# An antibody interface on PTS system transporter subunit IIB

The target was subunit IIB of a PTS transporter, part of the bacterial system that couples sugar uptake to phosphorylation. The site spanned a strand and its neighbouring helices and loops, mixing acidic and hydrophobic side chains.

Target sequence: MNKKIVAVCESERSLNSLKMAANDLGFDLVYEIQENDNIKNELSIYDIEDASIVLFVTSDSIESIEKIDRFIDREFYEVDPKYIIEDAKSIVSEILIDLN

Starting antibody Fv: VH: EVQLVQSGAEVKKPGESLKISCKGSGYNLTGAEIGWVRQMPGKGLEWMGIIKLRSSNTRYSPSFQGQVTISADKSITTAYLQWSSLKASDTAMYYCARQGSRFVPKAFVLWGQGTLVTVSS VL: DIVMTQTPLSSPVTLGQPASISCRSSQSLVDKFGDNQLSWLQQRPGQPPRLLIYEASNRYSGVPDRFSGSGAGTDFTLKISRVEAEDVGVYYCMQDFQEPYTFGGGTKVEIK

Backbone model:
């Protein structure tokens, strides 16, 4: 039973940490990167609707996320990138347990 | 727009029970932690405790442990603060506030409007 | 419990002049990442508090840039570069480094 996590990351560094966690834990990861008000690899509405959870990996508040209205009906978690960079596996494991 | 909406002001007598509410609206807040803060008349702010809405896991300030009950109903994104037997010293403004995410505790990024509780003999 | 001490208790200021509020914690608020777990809140008359600054120096979204936070460890400062009429209220520092979370006693900013 694979969980699908949709992530909005502020950096490649935090995204790479999440990718390693996805491989280790066996969850599906779909993502975009938002840097300097630009969106790279923008998530589709299908990606967002299919997600088990939305993860905002940003140091800014949720109000600063570009096109935030795409997520208005989705359950989400916010995680400061420093925690993800240090130990994404541990953080995501706790989130997945909390969802159950 | 994301909001925390609290139940209305209460006037009670000592010994009565009371349950006040804090309802989140807008984004789905079930992953958030909701804290309760007391402000006695003319005084500063006191942290009472916090609850994770999704799990109902609750932590209390030692000063309030056993004095109040914090609970939640995640199906309606609501947290509660409850007294089994009110005292005159419970007269205060009570705020709920959302901390950031479970792993990004930005202190109280969103506040309810407050619930004034008056307990008079 | 971590004790938070604010000074001054009252800060009357002339419109357009700066204000400076000090907060001292009874122990270091630096976490394992080197970040200070110290926030500044503003409570305008008759309103709930609102967040101004988090992690000692980060301005929260929508907060005017005349507000700035500085300091580290046990000593922190909130500055308002040019006080406006809407800045009247009580300012609190708060630590979220360890439970129970604790607040300073508050500093009232008022126009003289």
């Amino acid at each position: 039973m694979n969980k699908k996590i949709v992530a909005v990351c502020e950096s490649e560094r935090s995204l790479n940490s999440l990718k390693m966690a996805a491989n280790d834990l066996g969850f599906d990861l779909v993502y975009e990167i938002q840097e300097n008000d630009n969106i790279k690899n923008e998530l589709s509405i299908y990606d967002i609707e299919d997600a088990s959870i939305v993860l905002f990996v940003t140091s800014d508040s949720i109000e600063s996320i570009e096109k935030i209205d795409r997520f208005i009906d989705r359950e989400f978690y916010e995680v400061d990138p420093k925690y993800i960079i240090e130990d994404a596996k541990s953080i995501v494991s706790e989130i997945l347990i909390d969802l159950n | 727009e994301v909001q925390l909406v609290q139940s209305g002001a209460e006037v009670k007598k000592p010994g009565e029970s009371l349950k006040i509410s804090c309802k989140g609206s807008g984004y789905n807040l079930t992953g958030a932690e909701i804290g309760w803060v007391r402000q006695m008349p003319g005084k500063g702010l006191e942290w009472m405790g916090i609850i994770k809405l999704r799990s109902s896991n609750t932590r209390y300030s030692p000063s309030f442990q056993g004095q109040v009950t914090i609970s939640a109903d995640k199906s309606i994104t609501t947290a509660y603060l409850q007294w089994s037997s009110l005292k005159a010293s419970d007269t205060a403004m009570y705020y709920c506030a959302r901390q950031g995410s479970r792993f990004v505790p930005k202190a109280f990024v969103l506040w309810g409007q407050g619930t004034l509780v008056t307990v008079s003999s | 419990d971590i004790v938070m001490t604010q000074t001054p208790l009252s800060s009357p200021v002339t419109l357009g002049q700066p204000a400076s509020i000090s907060c001292r914690s009874s122990q270091s608020l630096v976490d394992k990442f080197g970040d200070n777990q110290l926030s500044w809140l503003q409570q305008r008359p008759g309103q709930p508090p609102r967040l101004l600054i988090y992690e000692a120096s980060n301005r929260y979204s929508g907060v005017p840039d005349r507000f700035s936070g500085s300091g580290a460890g046990t000593d922190f400062t909130l500055k308002i570069s040019r006080v406006e009429a809407e800045d009247v209220g009580v300012y609190y520092c708060m630590q979220d480094f360890q439970e129970p979370y604790t607040f300073g006693g508050g500093t009232k900013v008022e126009i003289k």

Numbering runs sequentially along each chain rather than following an antibody scheme. Binder residues are marked heavy or light, and all others belong to the target. Structures and outcomes alike were computed, and none was checked by experiment. Each candidate was built on, and compared with, the best design up to that point, called the baseline.

## The heavy loops and light CDR-L2

Heavy G26M/R54E appeared to have no real effect on predicted binding. Heavy R54, in CDR-H2, had rested against E75, D98 and L99 and hydrogen-bonded to the D98 backbone. Glutamate kept no stable contact with this acidic patch. In CDR-H1, the methionine only grazed D69 and I72, much as glycine had grazed I72. The contacts did not explain why losing the arginine cost so little. The starting design remained the baseline.

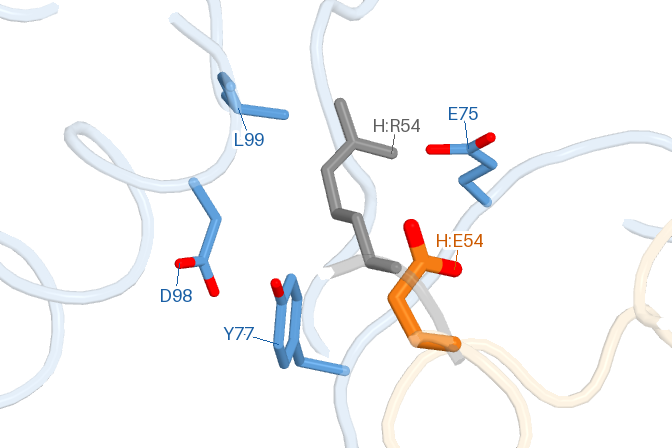
Heavy R54E beside target E75, Y77, D98 and L99, with the old side chain gray, the new one orange and target residues blue. Here and below, any dashes link polar atoms that lie close in one sampled model; only those that persist from model to model count as bonds in the text.

The heavy V104G variant was predicted to engage the target about as strongly as the baseline did. This CDR-H3 valine had packed against E78 and V79, whereas glycine only brushed D80 and Y83. Heavy K106 lost its hydrogen bond to the S59 backbone, but heavy F103 reached Y83 and light Y60 bonded to target S61, perhaps compensating. The baseline stood.

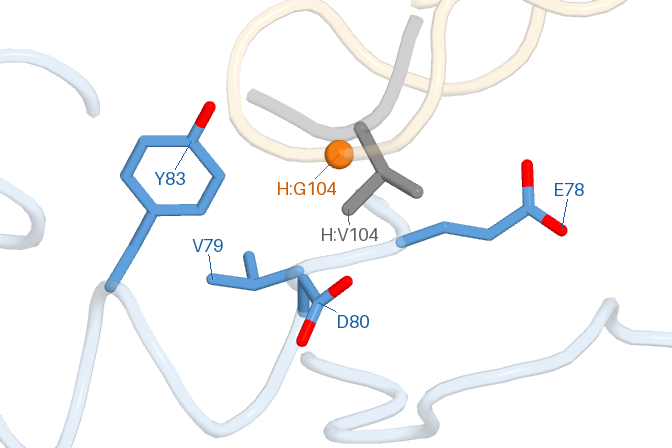
Heavy V104G with target E78, V79, D80 and Y83.

For light Y60N, the predicted change in binding was essentially none. The CDR-L2 tyrosine had only skimmed target S61, and the shorter asparagine held no contact. The bond from heavy K106 to S59 disappeared too, suggesting that neither interaction carried much weight. The change was not kept.

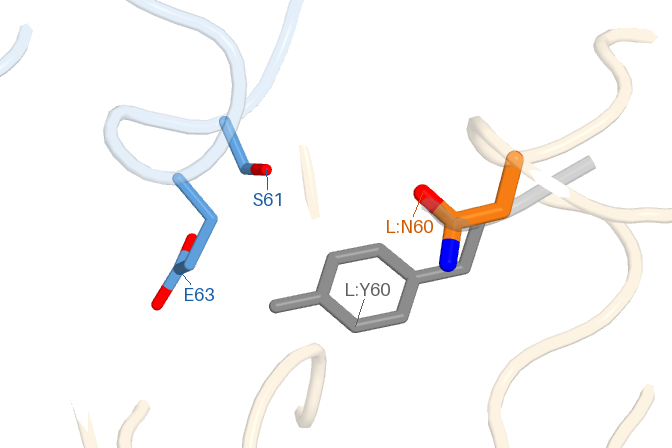
Light Y60N with target S61 and E63.

What heavy R54K did was reduce predicted binding. Lysine kept the hydrogen bond to the D98 backbone and formed a salt bridge with E75, but no longer lay against L99. Elsewhere, heavy F103 gained Y83 and light Y60 bonded to target S61. Arginine's broad, flat tip might suit this patch better, yet glutamate had lost more contacts without penalty alongside heavy G26M, so the cause remained uncertain. Arginine stayed.

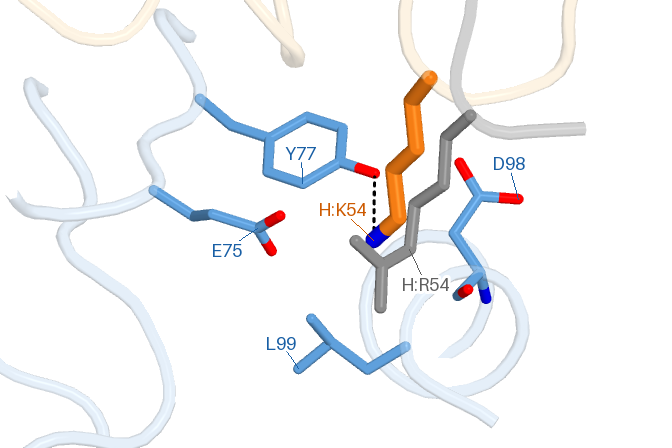
Heavy R54K with target E75, Y77, D98 and L99.

## CDR-H1, CDR-H3 and CDR-L1

Heavy Y27F/light D31T was a loss for predicted binding and was dropped. Heavy Y27 had leaned on the hydrophobic I62 and I68, while light D31, in CDR-L1, had no lasting target contact. The candidate could not be placed reliably on the target, so neither the missing hydroxyl nor the missing charge could be singled out.

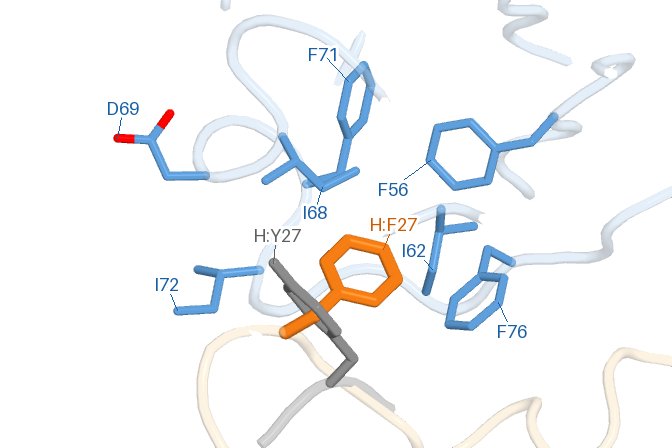
Heavy Y27F among target residues including I62, I68, D69, I72 and F76.

Heavy R102P/V104K appeared to leave modelled binding about where it was. Proline gave up the arginine's salt bridge with D98 and merely grazed Y83. Lysine kept the valine's packing partners, extended to S59 and D80, hydrogen-bonded to T58 and the D60 backbone, and paired with the charge of E78. A gain at one position may have offset a loss at the other. Neither change was kept.

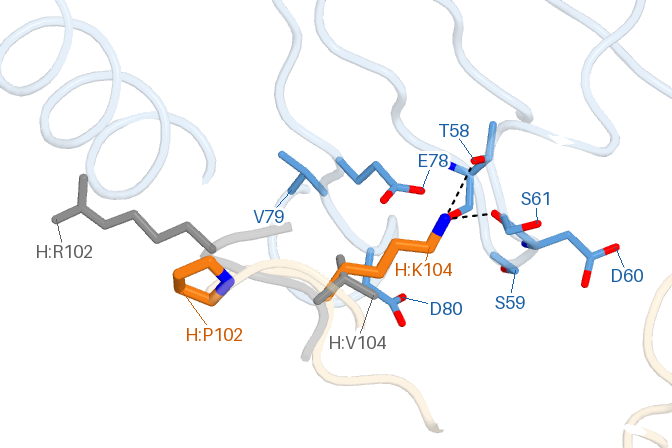
Heavy R102P/V104K with target T58 to S61 and E78 to D80.

The light F33R variant was predicted to engage the target less strongly than the baseline did, and was set aside. The CDR-L1 phenylalanine had lain against Y83 and E86. Arginine could in principle have paired with E86, but no dependable bound structure emerged.

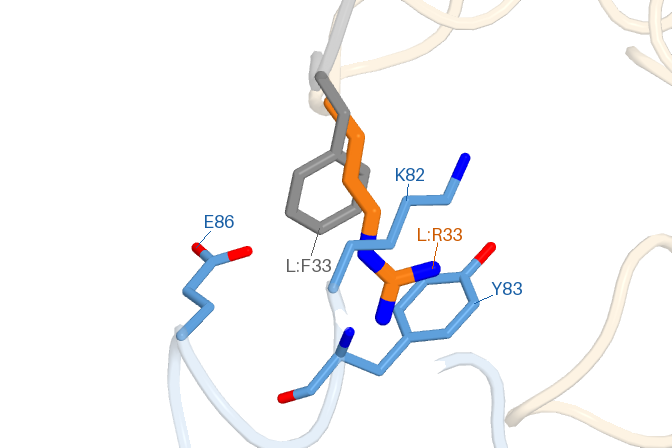
Light F33R laid onto the earlier design's pose, with target K82, Y83 and E86.

For light F33D, the predicted change in binding was a large decrease, again without a trustworthy pose. Since both charges fared poorly, the ring's packing against Y83 and E86 probably mattered. Aspartate may have done additional harm by being short and repelling E86. Phenylalanine stayed.

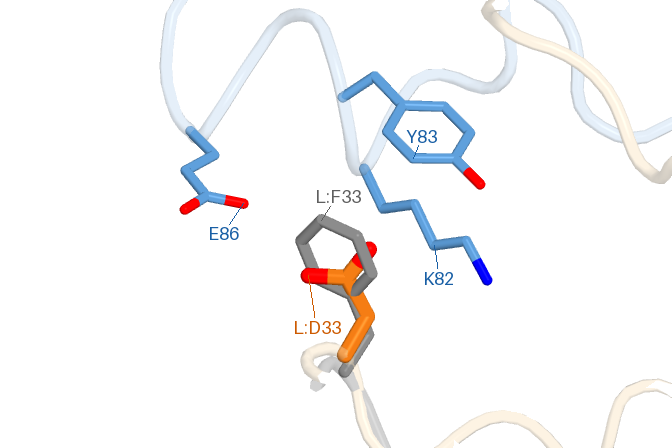
Light F33D laid onto the earlier design's pose, with target K82, Y83 and E86.

## Around the target strand

What heavy V104A did was leave predicted binding much as it was, so the baseline held. Alanine still touched E78 but lost V79, and heavy K106 released S59. Meanwhile heavy R98 formed a salt bridge with E63, heavy S101 met Y77 and heavy F103 met Y83. As with glycine, the valine's bulk seemed dispensable.

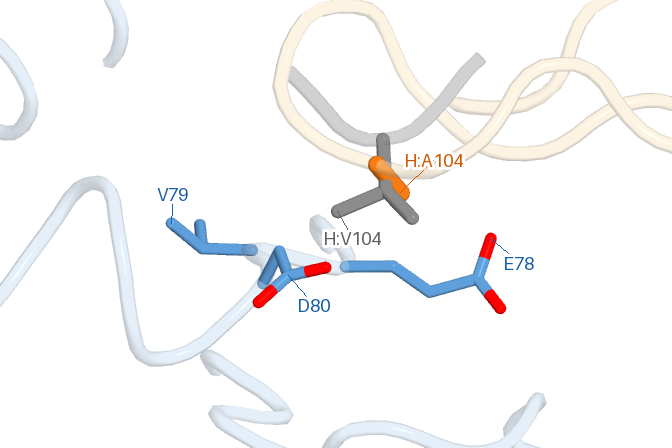
Heavy V104A with target E78, V79 and D80.

Heavy G100A/S101D was roughly binding-neutral in the prediction. Neither glycine nor alanine at heavy 100 held the target. Serine had packed against E78 and hydrogen-bonded to its backbone, whereas aspartate only brushed Y77. An acid would be an unlikely partner for E78, and the contacts did not show why it was tolerated. The pair was not adopted.

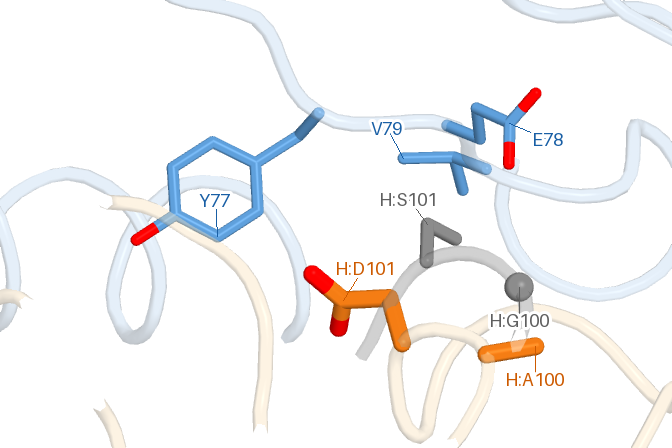
Heavy G100A/S101D with target Y77, E78 and V79.

Heavy V104G/light S61K appeared to improve predicted binding and became the baseline. Glycine again traded packing on E78 and V79 for glancing contact with D80 and Y83, while light Y60 bonded to target S61 and heavy K106 lost S59. Light S61 had made no stable contact, but the longer lysine reached S64, on a helix bearing the acidic E63. Because heavy V104G alone had been neutral, the lysine probably made the difference, though it may have needed the glycine.

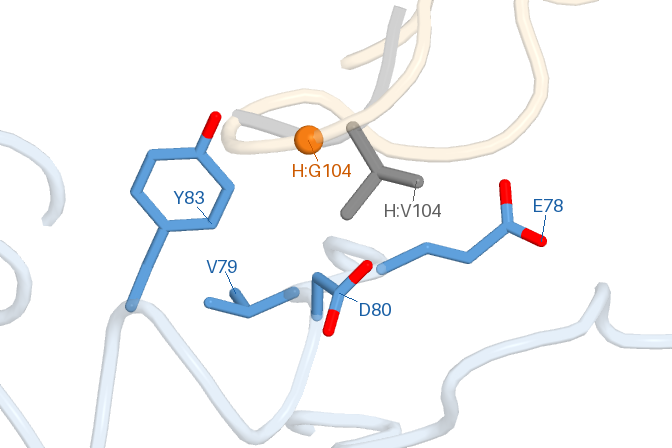
Heavy V104G with target E78, V79, D80 and Y83.

The heavy S101Y variant was predicted to engage the target far more strongly than this baseline did, and replaced it. In the baseline, serine had hydrogen-bonded to the D80 backbone. Tyrosine lay across E78, V79 and D80 and bonded to the backbones of T58 and S59. A broad ring with a polar tip plausibly suited a place where strand and loop could be held together. The gain came despite light D31 losing a salt bridge with K82 and light Y60 losing its bonds to target S61 and E63.

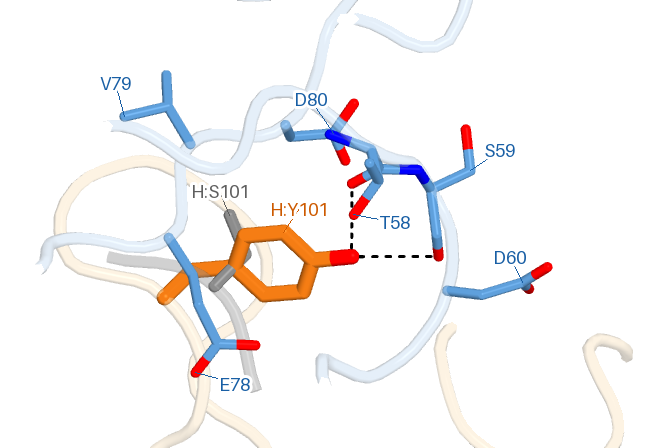
Heavy S101Y with target T58 to D60 and E78 to D80.

## The heavy loops near E75 and E78

For heavy N28K, the predicted change in binding was a decrease. The backbone hydrogen bond from this CDR-H1 position to I72 survived, but lysine settled against D73, whereas asparagine had fitted against R74 and E75. Neighbouring heavy Y27 shifted from I68 and D69 to I62 and E63, and heavy V2 met E63. A positive charge near R74 may have displaced the loop. Asparagine stayed.

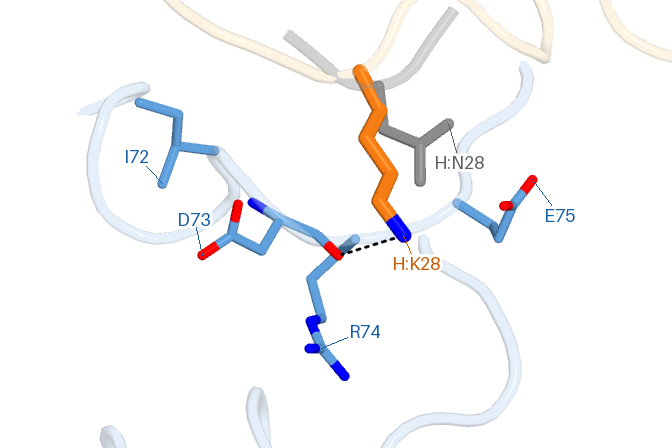
Heavy N28K with target I72, D73, R74 and E75.

What heavy Y27F/R54L did was weaken predicted binding. Phenylalanine retained I68 and F76 and exchanged I72 for I62, but lacked the hydroxyl to bond with D69. Leucine lost the arginine's E75 salt bridge, D98 backbone bond and L99 packing, and scarcely reached the target. Either loss of polar chemistry could have been responsible, and both changes were discarded.

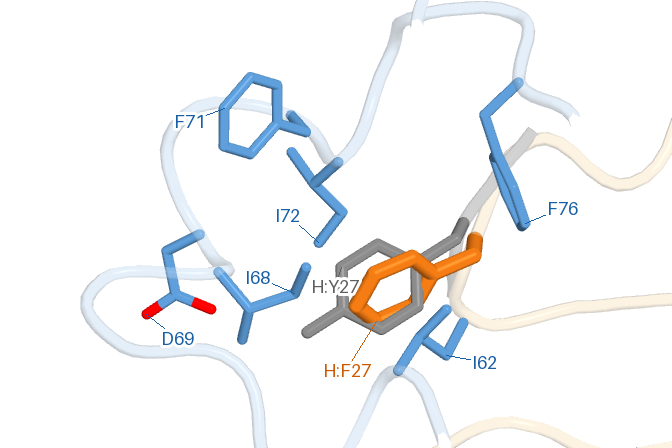
Heavy Y27F with target I62, I68, D69, F71, I72 and F76.

Heavy K52E/G100R was a gain for predicted binding and was kept. Glycine had only grazed E78, while arginine formed a salt bridge with it and hydrogen-bonded to the backbones of T58, S59 and D60. Heavy Y101 gave up its S59 bond, heavy P105 met Y83 and light K32 met E86. Heavy position 52, in CDR-H2, had no stable target contact before or after. Arginine was therefore the likelier contributor, although neither change was tested alone.

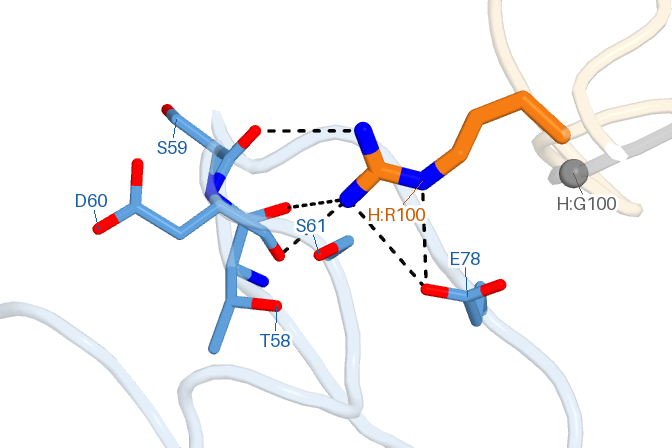
Heavy G100R with target T58 to S61 and E78.

## The whole interface

The best design carried heavy K52E/G100R/S101Y/V104G and light S61K. It was predicted to bind far better than the start, with a confidently modelled interface.

Final sequence: VH: EVQLVQSGAEVKKPGESLKISCKGSGYNLTGAEIGWVRQMPGKGLEWMGIIELRSSNTRYSPSFQGQVTISADKSITTAYLQWSSLKASDTAMYYCARQRYRFGPKAFVLWGQGTLVTVSS VL: DIVMTQTPLSSPVTLGQPASISCRSSQSLVDKFGDNQLSWLQQRPGQPPRLLIYEASNRYKGVPDRFSGSGAGTDFTLKISRVEAEDVGVYYCMQDFQEPYTFGGGTKVEIK

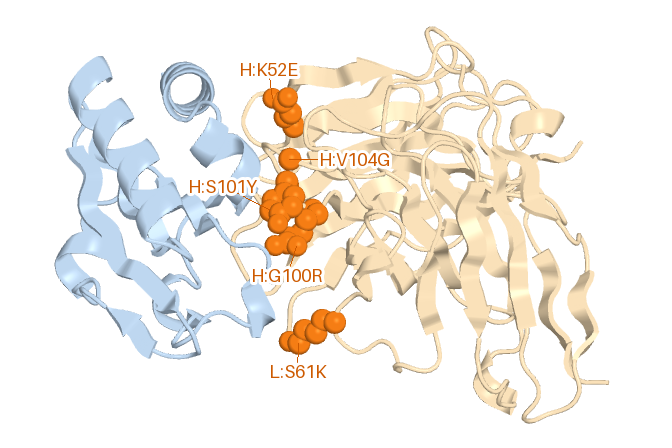
The final complex, with the target pale blue, the binder pale orange and side chains that differ from the start as orange spheres.

The predictions favored a CDR-H3 that covered the target strand with aromatic rings and met its acids with positive charge. Heavy Y101 spanned the strand and the T58 loop, heavy R98 and R100 paired with E78, and heavy R102 paired with E94 and D98. Heavy F103 rested on the hydrophobic V79, I91 and I95, while heavy 104 tolerated small residues.

Around this centre, the predictions favored keeping tyrosine at heavy 27, asparagine at heavy 28, arginine at heavy 54 and an aromatic ring at light 33. Light D35 and light E55 supplied acids for K82, and light K61 reached E63. They argued against a charge at light 33, especially a negative one, and against lysine at heavy 28 or 54: even on this acidic surface, positive charge seemed useful only where the side chain also fitted.